Researcher: The target is a DUF6916 domain-containing protein from Alphaproteobacteria: MKLPTPEDFEPWVGKVVRVLTVPEPVEVRLLRLHRKAHLVNEFREPFTLIFESPETVYLLDETYEFDCGNGGPYPIAISQLQPRPGQPRLYQATFC

The starting binder is a nanobody, numbered sequentially along its chain: QVQLQESGGGLVQAGGSLRLSCAASGGTISNYALAWFRQAPGKAREFAAGIGWSSGRADYEDSVKGRFTISRDNAKNTMYLQMNSLKPEDTAVYYCAAILQRGLGVAFNFDAFDYWGKGTQVTVSS

Where do they meet?

Modeller: Every structure and binding outcome here is a computational prediction, not a measurement. The site is mostly target loops, Leu20 to Pro23 and Thr56 to Glu62, plus Gln80 and Pro83, with Val26 and Tyr64 on strands.

The binder's CDR3 covers target Thr21, Val22, Pro23, Val26, Tyr58 and Leu60, and its backbone hydrogen-bonds to Val22, Tyr58 and Tyr64. CDR2 reaches target Asp61, Glu62 and Arg89, while the framework contacts Tyr58, Gln80, Pro83 and Arg89. Each trial mutates the binder and is compared with the reference, the best design so far.

Researcher: Suppose we introduce G52D in CDR2. What happens to binding?

Modeller: Predicted binding decreases. Gly52 only grazes target Leu60, and with aspartate there is no reliable bound structure. A negative side chain may be poorly suited to a spot beside that leucine and the target's acidic Glu62. The starting design remains the reference.

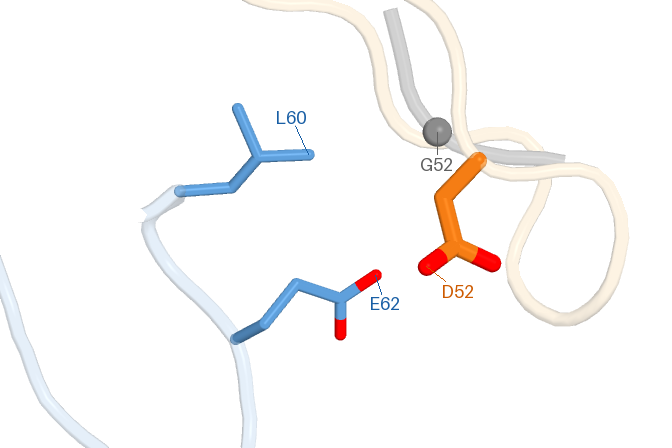
G52D near target Leu60 and Glu62, with the old side chain gray, the new one orange and target residues blue. Dashes in these pictures mark polar contacts in a single prediction; the discussion ignores those that don't recur across predictions.

Researcher: Does the N109M variant, in CDR3, lose affinity for the target?

Modeller: No, it gains a great deal of predicted affinity. Asn109 hardly reaches target Thr56, whereas methionine rests against target Val26 and Val57. Replacing a polar amide with a side chain that can cover these hydrophobic valines plausibly explains the gain. This variant becomes the reference.

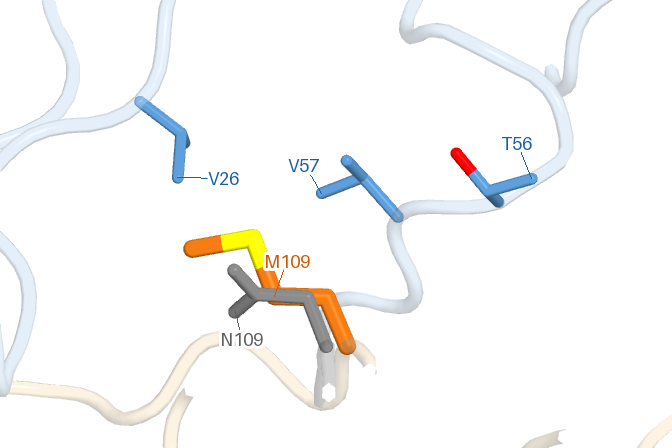
N109M with target Val26, Thr56 and Val57.

Researcher: Is binding lower or higher after G52Y in CDR2 together with L100F in CDR3?

Modeller: Much lower, the predictions say. Tyr52 lies against target Leu60 and Glu62 and hydrogen-bonds to the glutamate, while binder position 100 only skims target Val22 with either side chain.

Elsewhere, binder Asp59 meets target Leu60 and comes close to the like-charged Asp61, and binder Tyr60 gains a backbone hydrogen bond to target Tyr58. Binder Asp62 loses its salt bridge to target Arg89, and Met109 leaves target Val26. The added bulk may shift the whole interface, though neither mutation can be singled out. Both are dropped.

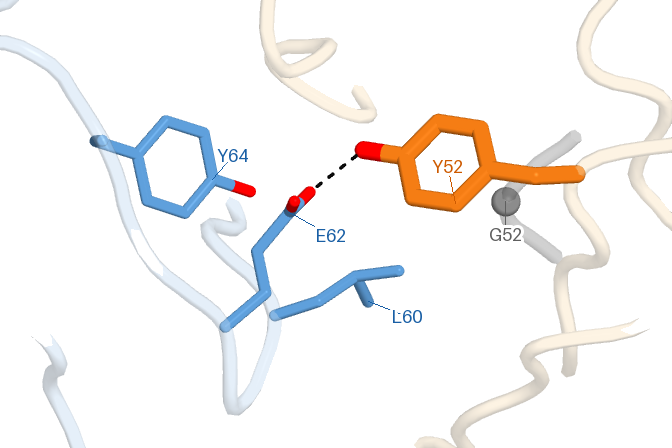
G52Y with target Leu60, Glu62 and Tyr64.

Researcher: What is the expected outcome of D59I in CDR2 with V106I in CDR3?

Modeller: Probably improved binding. Binder position 59 gives up a hydrogen bond to target Gln80 and a salt bridge to Arg89, and instead sits against target Tyr58 and Leu60. Ile106 keeps valine's contacts with target Val22 and Leu60 and its backbone bond to Tyr64. Binder Leu104 also reaches target Thr21. Nonpolar coverage seems worth more here than the lost polar links, but the credit belongs to the pair. Both enter the reference.

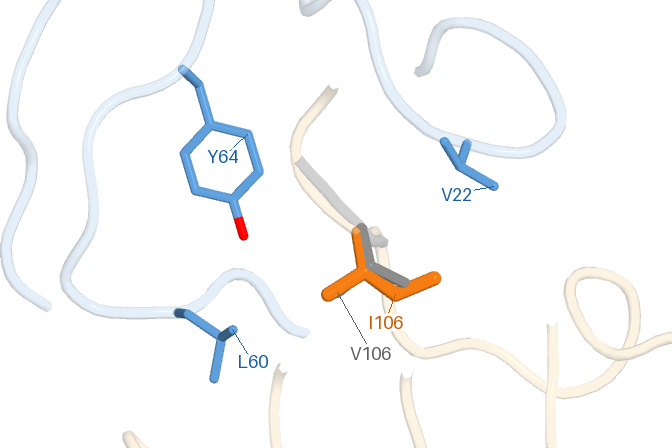
V106I with target Val22, Leu60 and Tyr64.

Researcher: Say we make I99V in CDR3. How does binding respond?

Modeller: It is predicted to decrease. Ile99 nestles against target Val22 and Pro23. Valine, one carbon shorter, only brushes Val22, which suggests that isoleucine's reach matters. Ile99 stays.

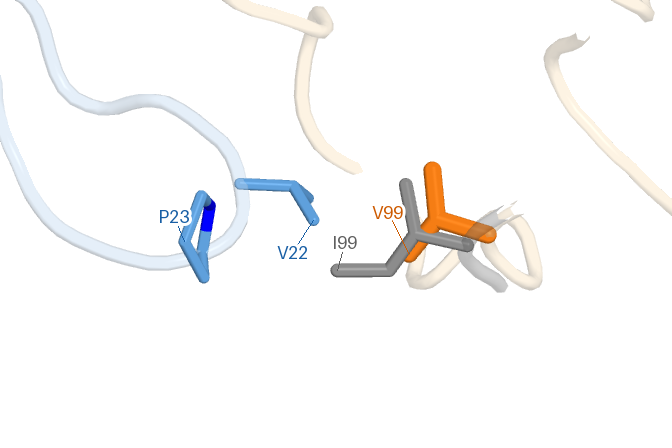
I99V beside target Val22 and Pro23.

Researcher: Does a variant with S55W in CDR2 and I99Y lose affinity?

Modeller: Yes, the predicted loss is large. Tryptophan gives up Ser55's hydrogen bond to target Glu62 and finds no lasting contact. Tyr99 keeps target Val22 but loses Pro23, and binder Ala107 comes away from target Val26. A ring at 99 may fit this loop poorly, although the two effects are not separated. Neither mutation is kept.

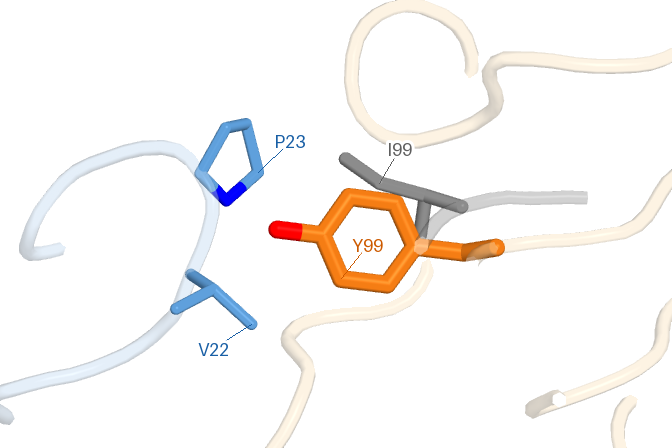
I99Y beside target Val22 and Pro23.

Researcher: Is binding lower or higher after S55H and A58V, both in CDR2?

Modeller: Neither; it is computed to be essentially the same. Histidine preserves the hydrogen bond to target Glu62 and also leans against that residue. Binder position 58 remains at the fringe of target Leu60 as either alanine or valine. The extra contact brings no evident benefit, and the reference stands.

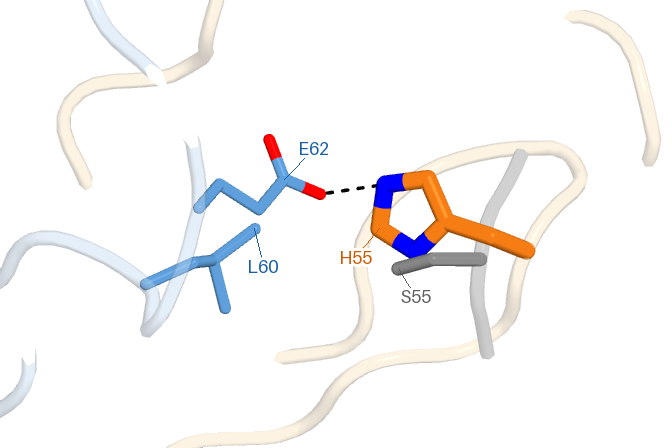
S55H with target Leu60 and Glu62.

Researcher: What should we expect from I99K combined with I106V?

Modeller: Probably diminished binding. Lys99 holds on to target Pro23 but loses Val22. Returning to valine at 106 preserves the contact with target Val22 and the backbone bond to Tyr64, but gives up Leu60. Both mutations thin the hydrophobic coverage, and lysine brings a charge to a nonpolar patch, so either could be responsible. Both isoleucines stay.

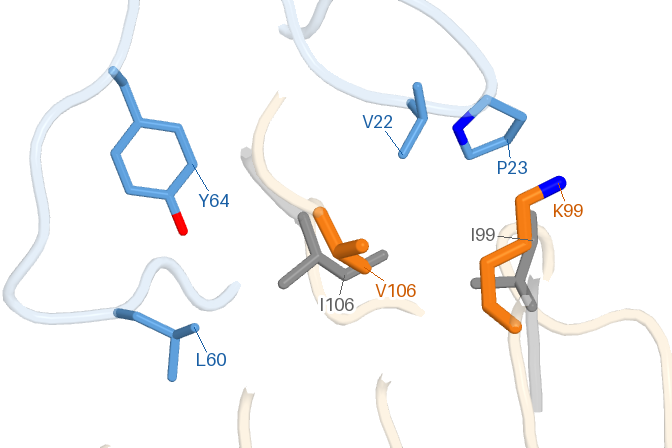
I106V and I99K with target Val22, Pro23, Leu60 and Tyr64.

Researcher: If we introduce S55R, what happens to binding?

Modeller: Predicted binding stays about where it is. Arginine could in principle pair with target Glu62, but it makes no persistent contact, and serine's hydrogen bond disappears. That bond therefore seems to contribute little. The reference keeps Ser55.

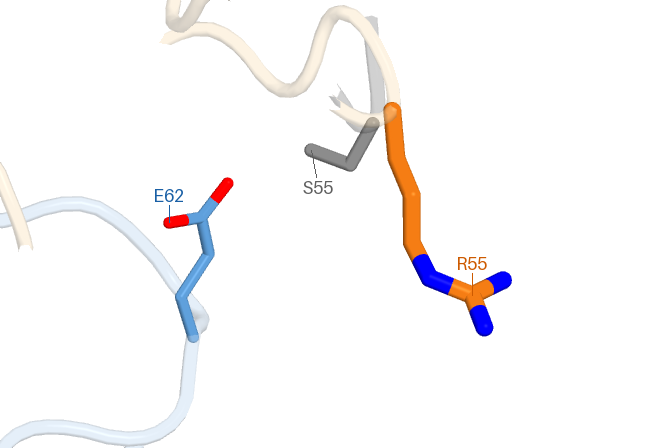
S55R and target Glu62.

Researcher: Does the M109T variant lose affinity?

Modeller: No, predicted affinity is roughly preserved. In the current reference, Met109 lies against target Val26, while threonine settles against Val57. Its methyl group may provide enough nonpolar contact, so covering one of these valines, which asparagine does not do, appears more important than length. Met109 is retained.

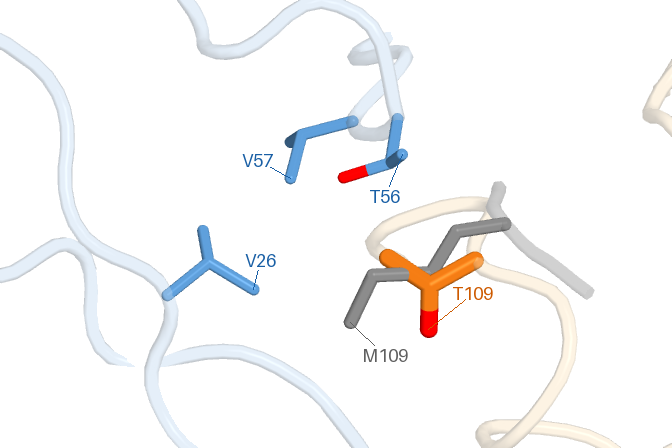
M109T with target Val26, Thr56 and Val57.

Researcher: Is binding lower or higher after I59M?

Modeller: Lower, according to the prediction. Methionine keeps isoleucine's contacts with target Tyr58 and Leu60 and extends to Gln80, so the contacts alone do not explain the decline. A compact, branched side chain may suit the spot better than a long, flexible one. The mutation is set aside.

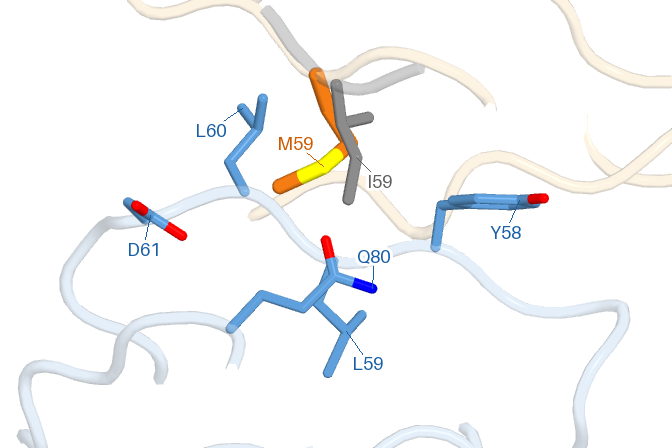
I59M with target Tyr58, Leu59, Leu60, Asp61 and Gln80.

Researcher: What is the expected outcome of G52P with R57M, both in CDR2?

Modeller: Probably weaker binding. Proline makes fuller contact with target Leu60 than glycine does. However, Arg57 rests on target Asp61 and hydrogen-bonds to its backbone, whereas methionine merely grazes Leu60. Binder Ser55 also loses its bond to target Glu62, Ile106 leaves target Leu60, and Phe108 stops pressing on target Tyr58. A reshaped loop or the missing arginine could account for this. Neither mutation carries forward.

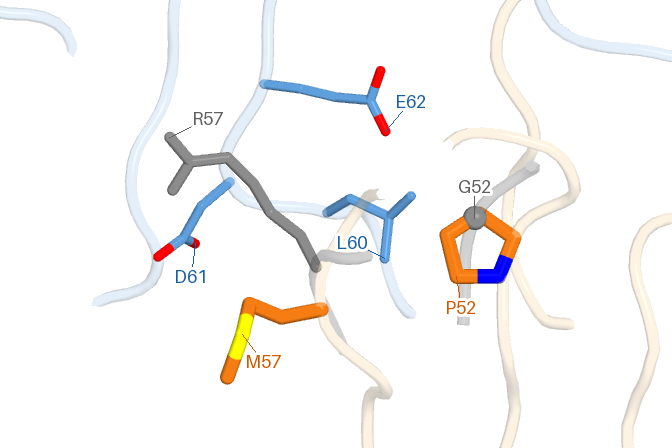
R57M and G52P with target Leu60, Asp61 and Glu62.

Researcher: Suppose I59E comes together with F108S in CDR3. What happens?

Modeller: Predicted binding falls sharply. In the reference, both binder residues cover target Tyr58 and Leu60, and Phe108 forms a backbone-to-backbone hydrogen bond with Tyr58. The variant has no dependable placement on the target. Two polar replacements probably leave that hydrophobic surface without a partner, though their shares are unknown. The reference is unchanged.

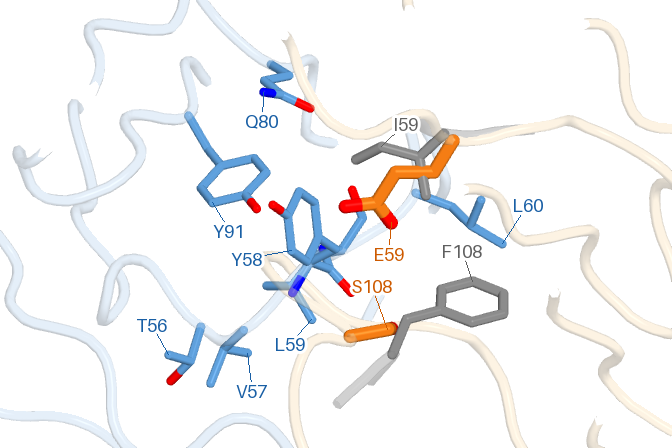
I59E and F108S overlaid on the reference pose, with target Thr56 to Leu60, Gln80 and Tyr91.

Researcher: Does the A107H variant, in CDR3, lose affinity?

Modeller: Yes, it is predicted to lose a lot. Histidine keeps alanine's contacts with target Thr21 and Val26, adds Pro23, and hydrogen-bonds to the backbone of Val22 and Glu24. Yet binder Ile99 loses target Val22, and Leu104 loses target Thr21. The ring seems to make room for itself at its neighbours' expense. Ala107 stays.

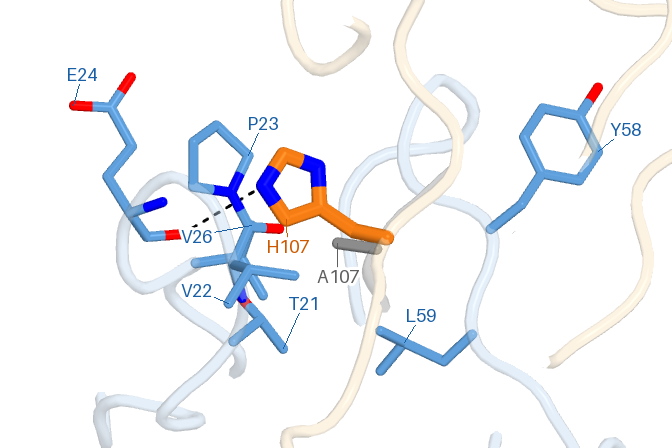
A107H with target Thr21 to Glu24, Val26, Tyr58 and Leu59.

Researcher: Is binding lower or higher after I59T with A112V in CDR3?

Modeller: Higher, as modelled. Thr59 keeps target Leu60 but releases Tyr58, and Val112 sits on target Pro23 just as alanine does. Binder Leu104 and Ala107 both lose target Thr21, so the contacts offer no clear reason for the gain. Valine may cover the proline more fully, and threonine retains a compact, branched shape, but neither is tested alone. The pair joins the reference.

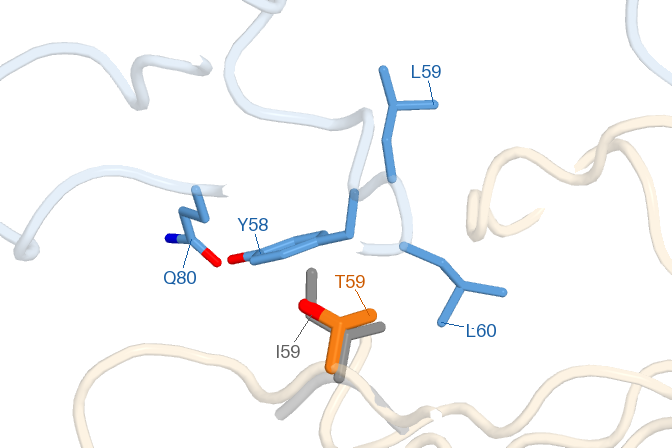
I59T with target Tyr58, Leu59, Leu60 and Gln80.

Researcher: What is the expected binding outcome of F108I?

Modeller: Probably much diminished binding. Phe108 spans target Tyr58 and Leu60 and bonds to the Tyr58 backbone, while isoleucine yields no trustworthy complex. This single mutation suggests that hydrophobicity is not enough, and that the size and flat shape of the ring matter. Phe108 remains.

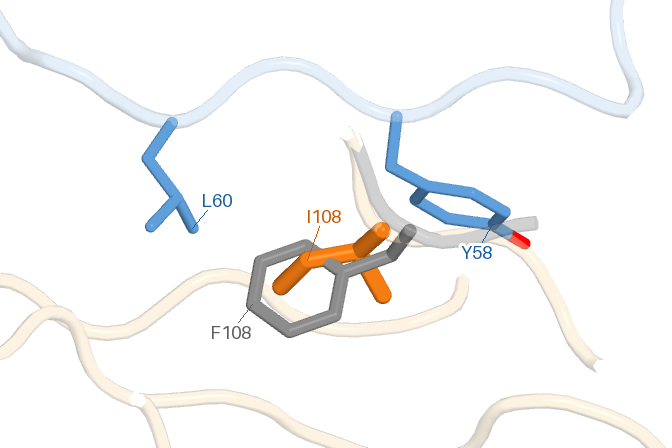
F108I with target Tyr58 and Leu60.

Researcher: Say we introduce I106Y and A107W. What happens to binding?

Modeller: It is predicted to drop steeply. In the reference, Ile106 touches target Leu60 and its backbone bonds to Tyr64, while Ala107 fits against target Val26. With both rings present, the binding position is uncertain. Crowding is a reasonable inference, consistent with histidine at 107, but either mutation could contribute. Both are discarded.

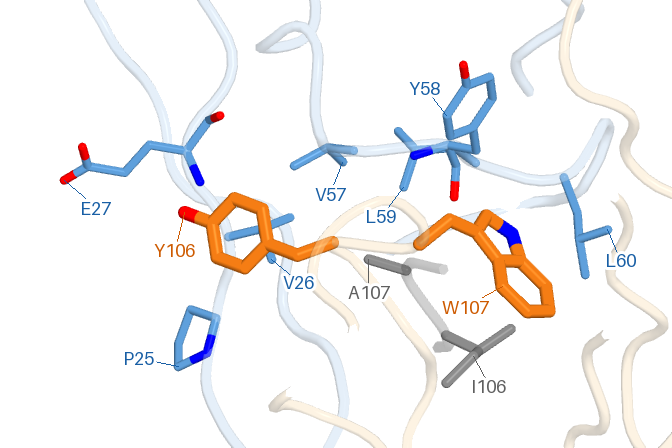
I106Y and A107W overlaid on the reference pose, with target Pro25 to Glu27 and Val57 to Leu60.

Researcher: Does a variant with G50L in CDR2 and L104M in CDR3 lose affinity?

Modeller: Yes, by a wide predicted margin. Gly50 lies just within reach of target Leu60, and Leu104 rests on target Val22. No credible arrangement emerges for the variant. Leucine may not fit where glycine sits, or methionine may hold the valine less well; the trial cannot distinguish these. The reference stands.

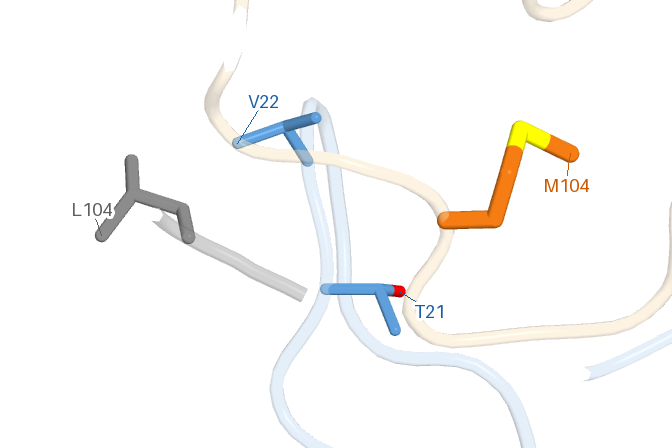
L104M overlaid on the reference pose, with target Thr21 and Val22.

Researcher: Which design is best overall?

Modeller: The one carrying D59T, V106I, N109M and A112V relative to the start. It is predicted to bind far better, with a confidently modelled interface.

Its sequence is: QVQLQESGGGLVQAGGSLRLSCAASGGTISNYALAWFRQAPGKAREFAAGIGWSSGRATYEDSVKGRFTISRDNAKNTMYLQMNSLKPEDTAVYYCAAILQRGLGIAFMFDVFDYWGKGTQVTVSS

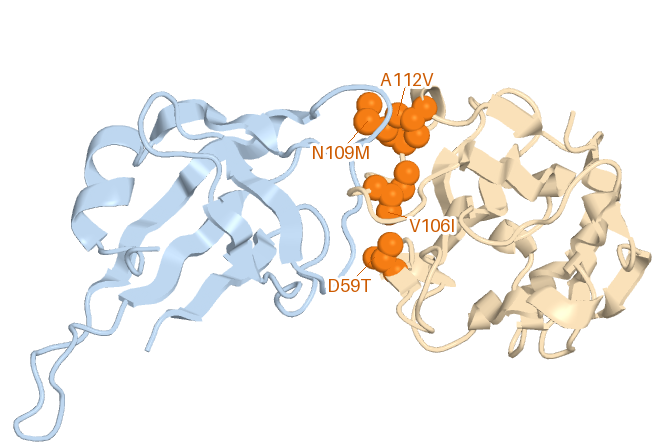
The final complex, with the target pale blue, the binder pale orange and side chains differing from the start as orange spheres.

Researcher: What does this target want from a binder?

Modeller: The predictions favor closely fitted hydrophobic coverage of two patches. On target Tyr58 and Leu60, they favor an aromatic Phe108, supported on Leu60 by Ile106 and a compact, branched residue at 59, threonine or isoleucine. Around target Val22, Pro23, Val26 and Val57, they favor Ile99, a small Ala107, and methionine or threonine at 109, with Leu104 and Val112 completing the best design.

That design also keeps the backbone hydrogen bonds from binder Gly105, Ile106 and Phe108 to target Val22, Tyr64 and Tyr58, and the bond from Arg57 to the target's Asp61 backbone. Position 55 tolerates some variation, and the starting salt bridges to target Arg89 appear dispensable.

The predictions argue against shortening Ile99, removing the ring at 108, or adding bulk at 107. They also favor keeping glycine at 50 and 52, though most of that evidence comes from paired mutations. Extra contacts alone are a poor guide, especially when they displace existing ones.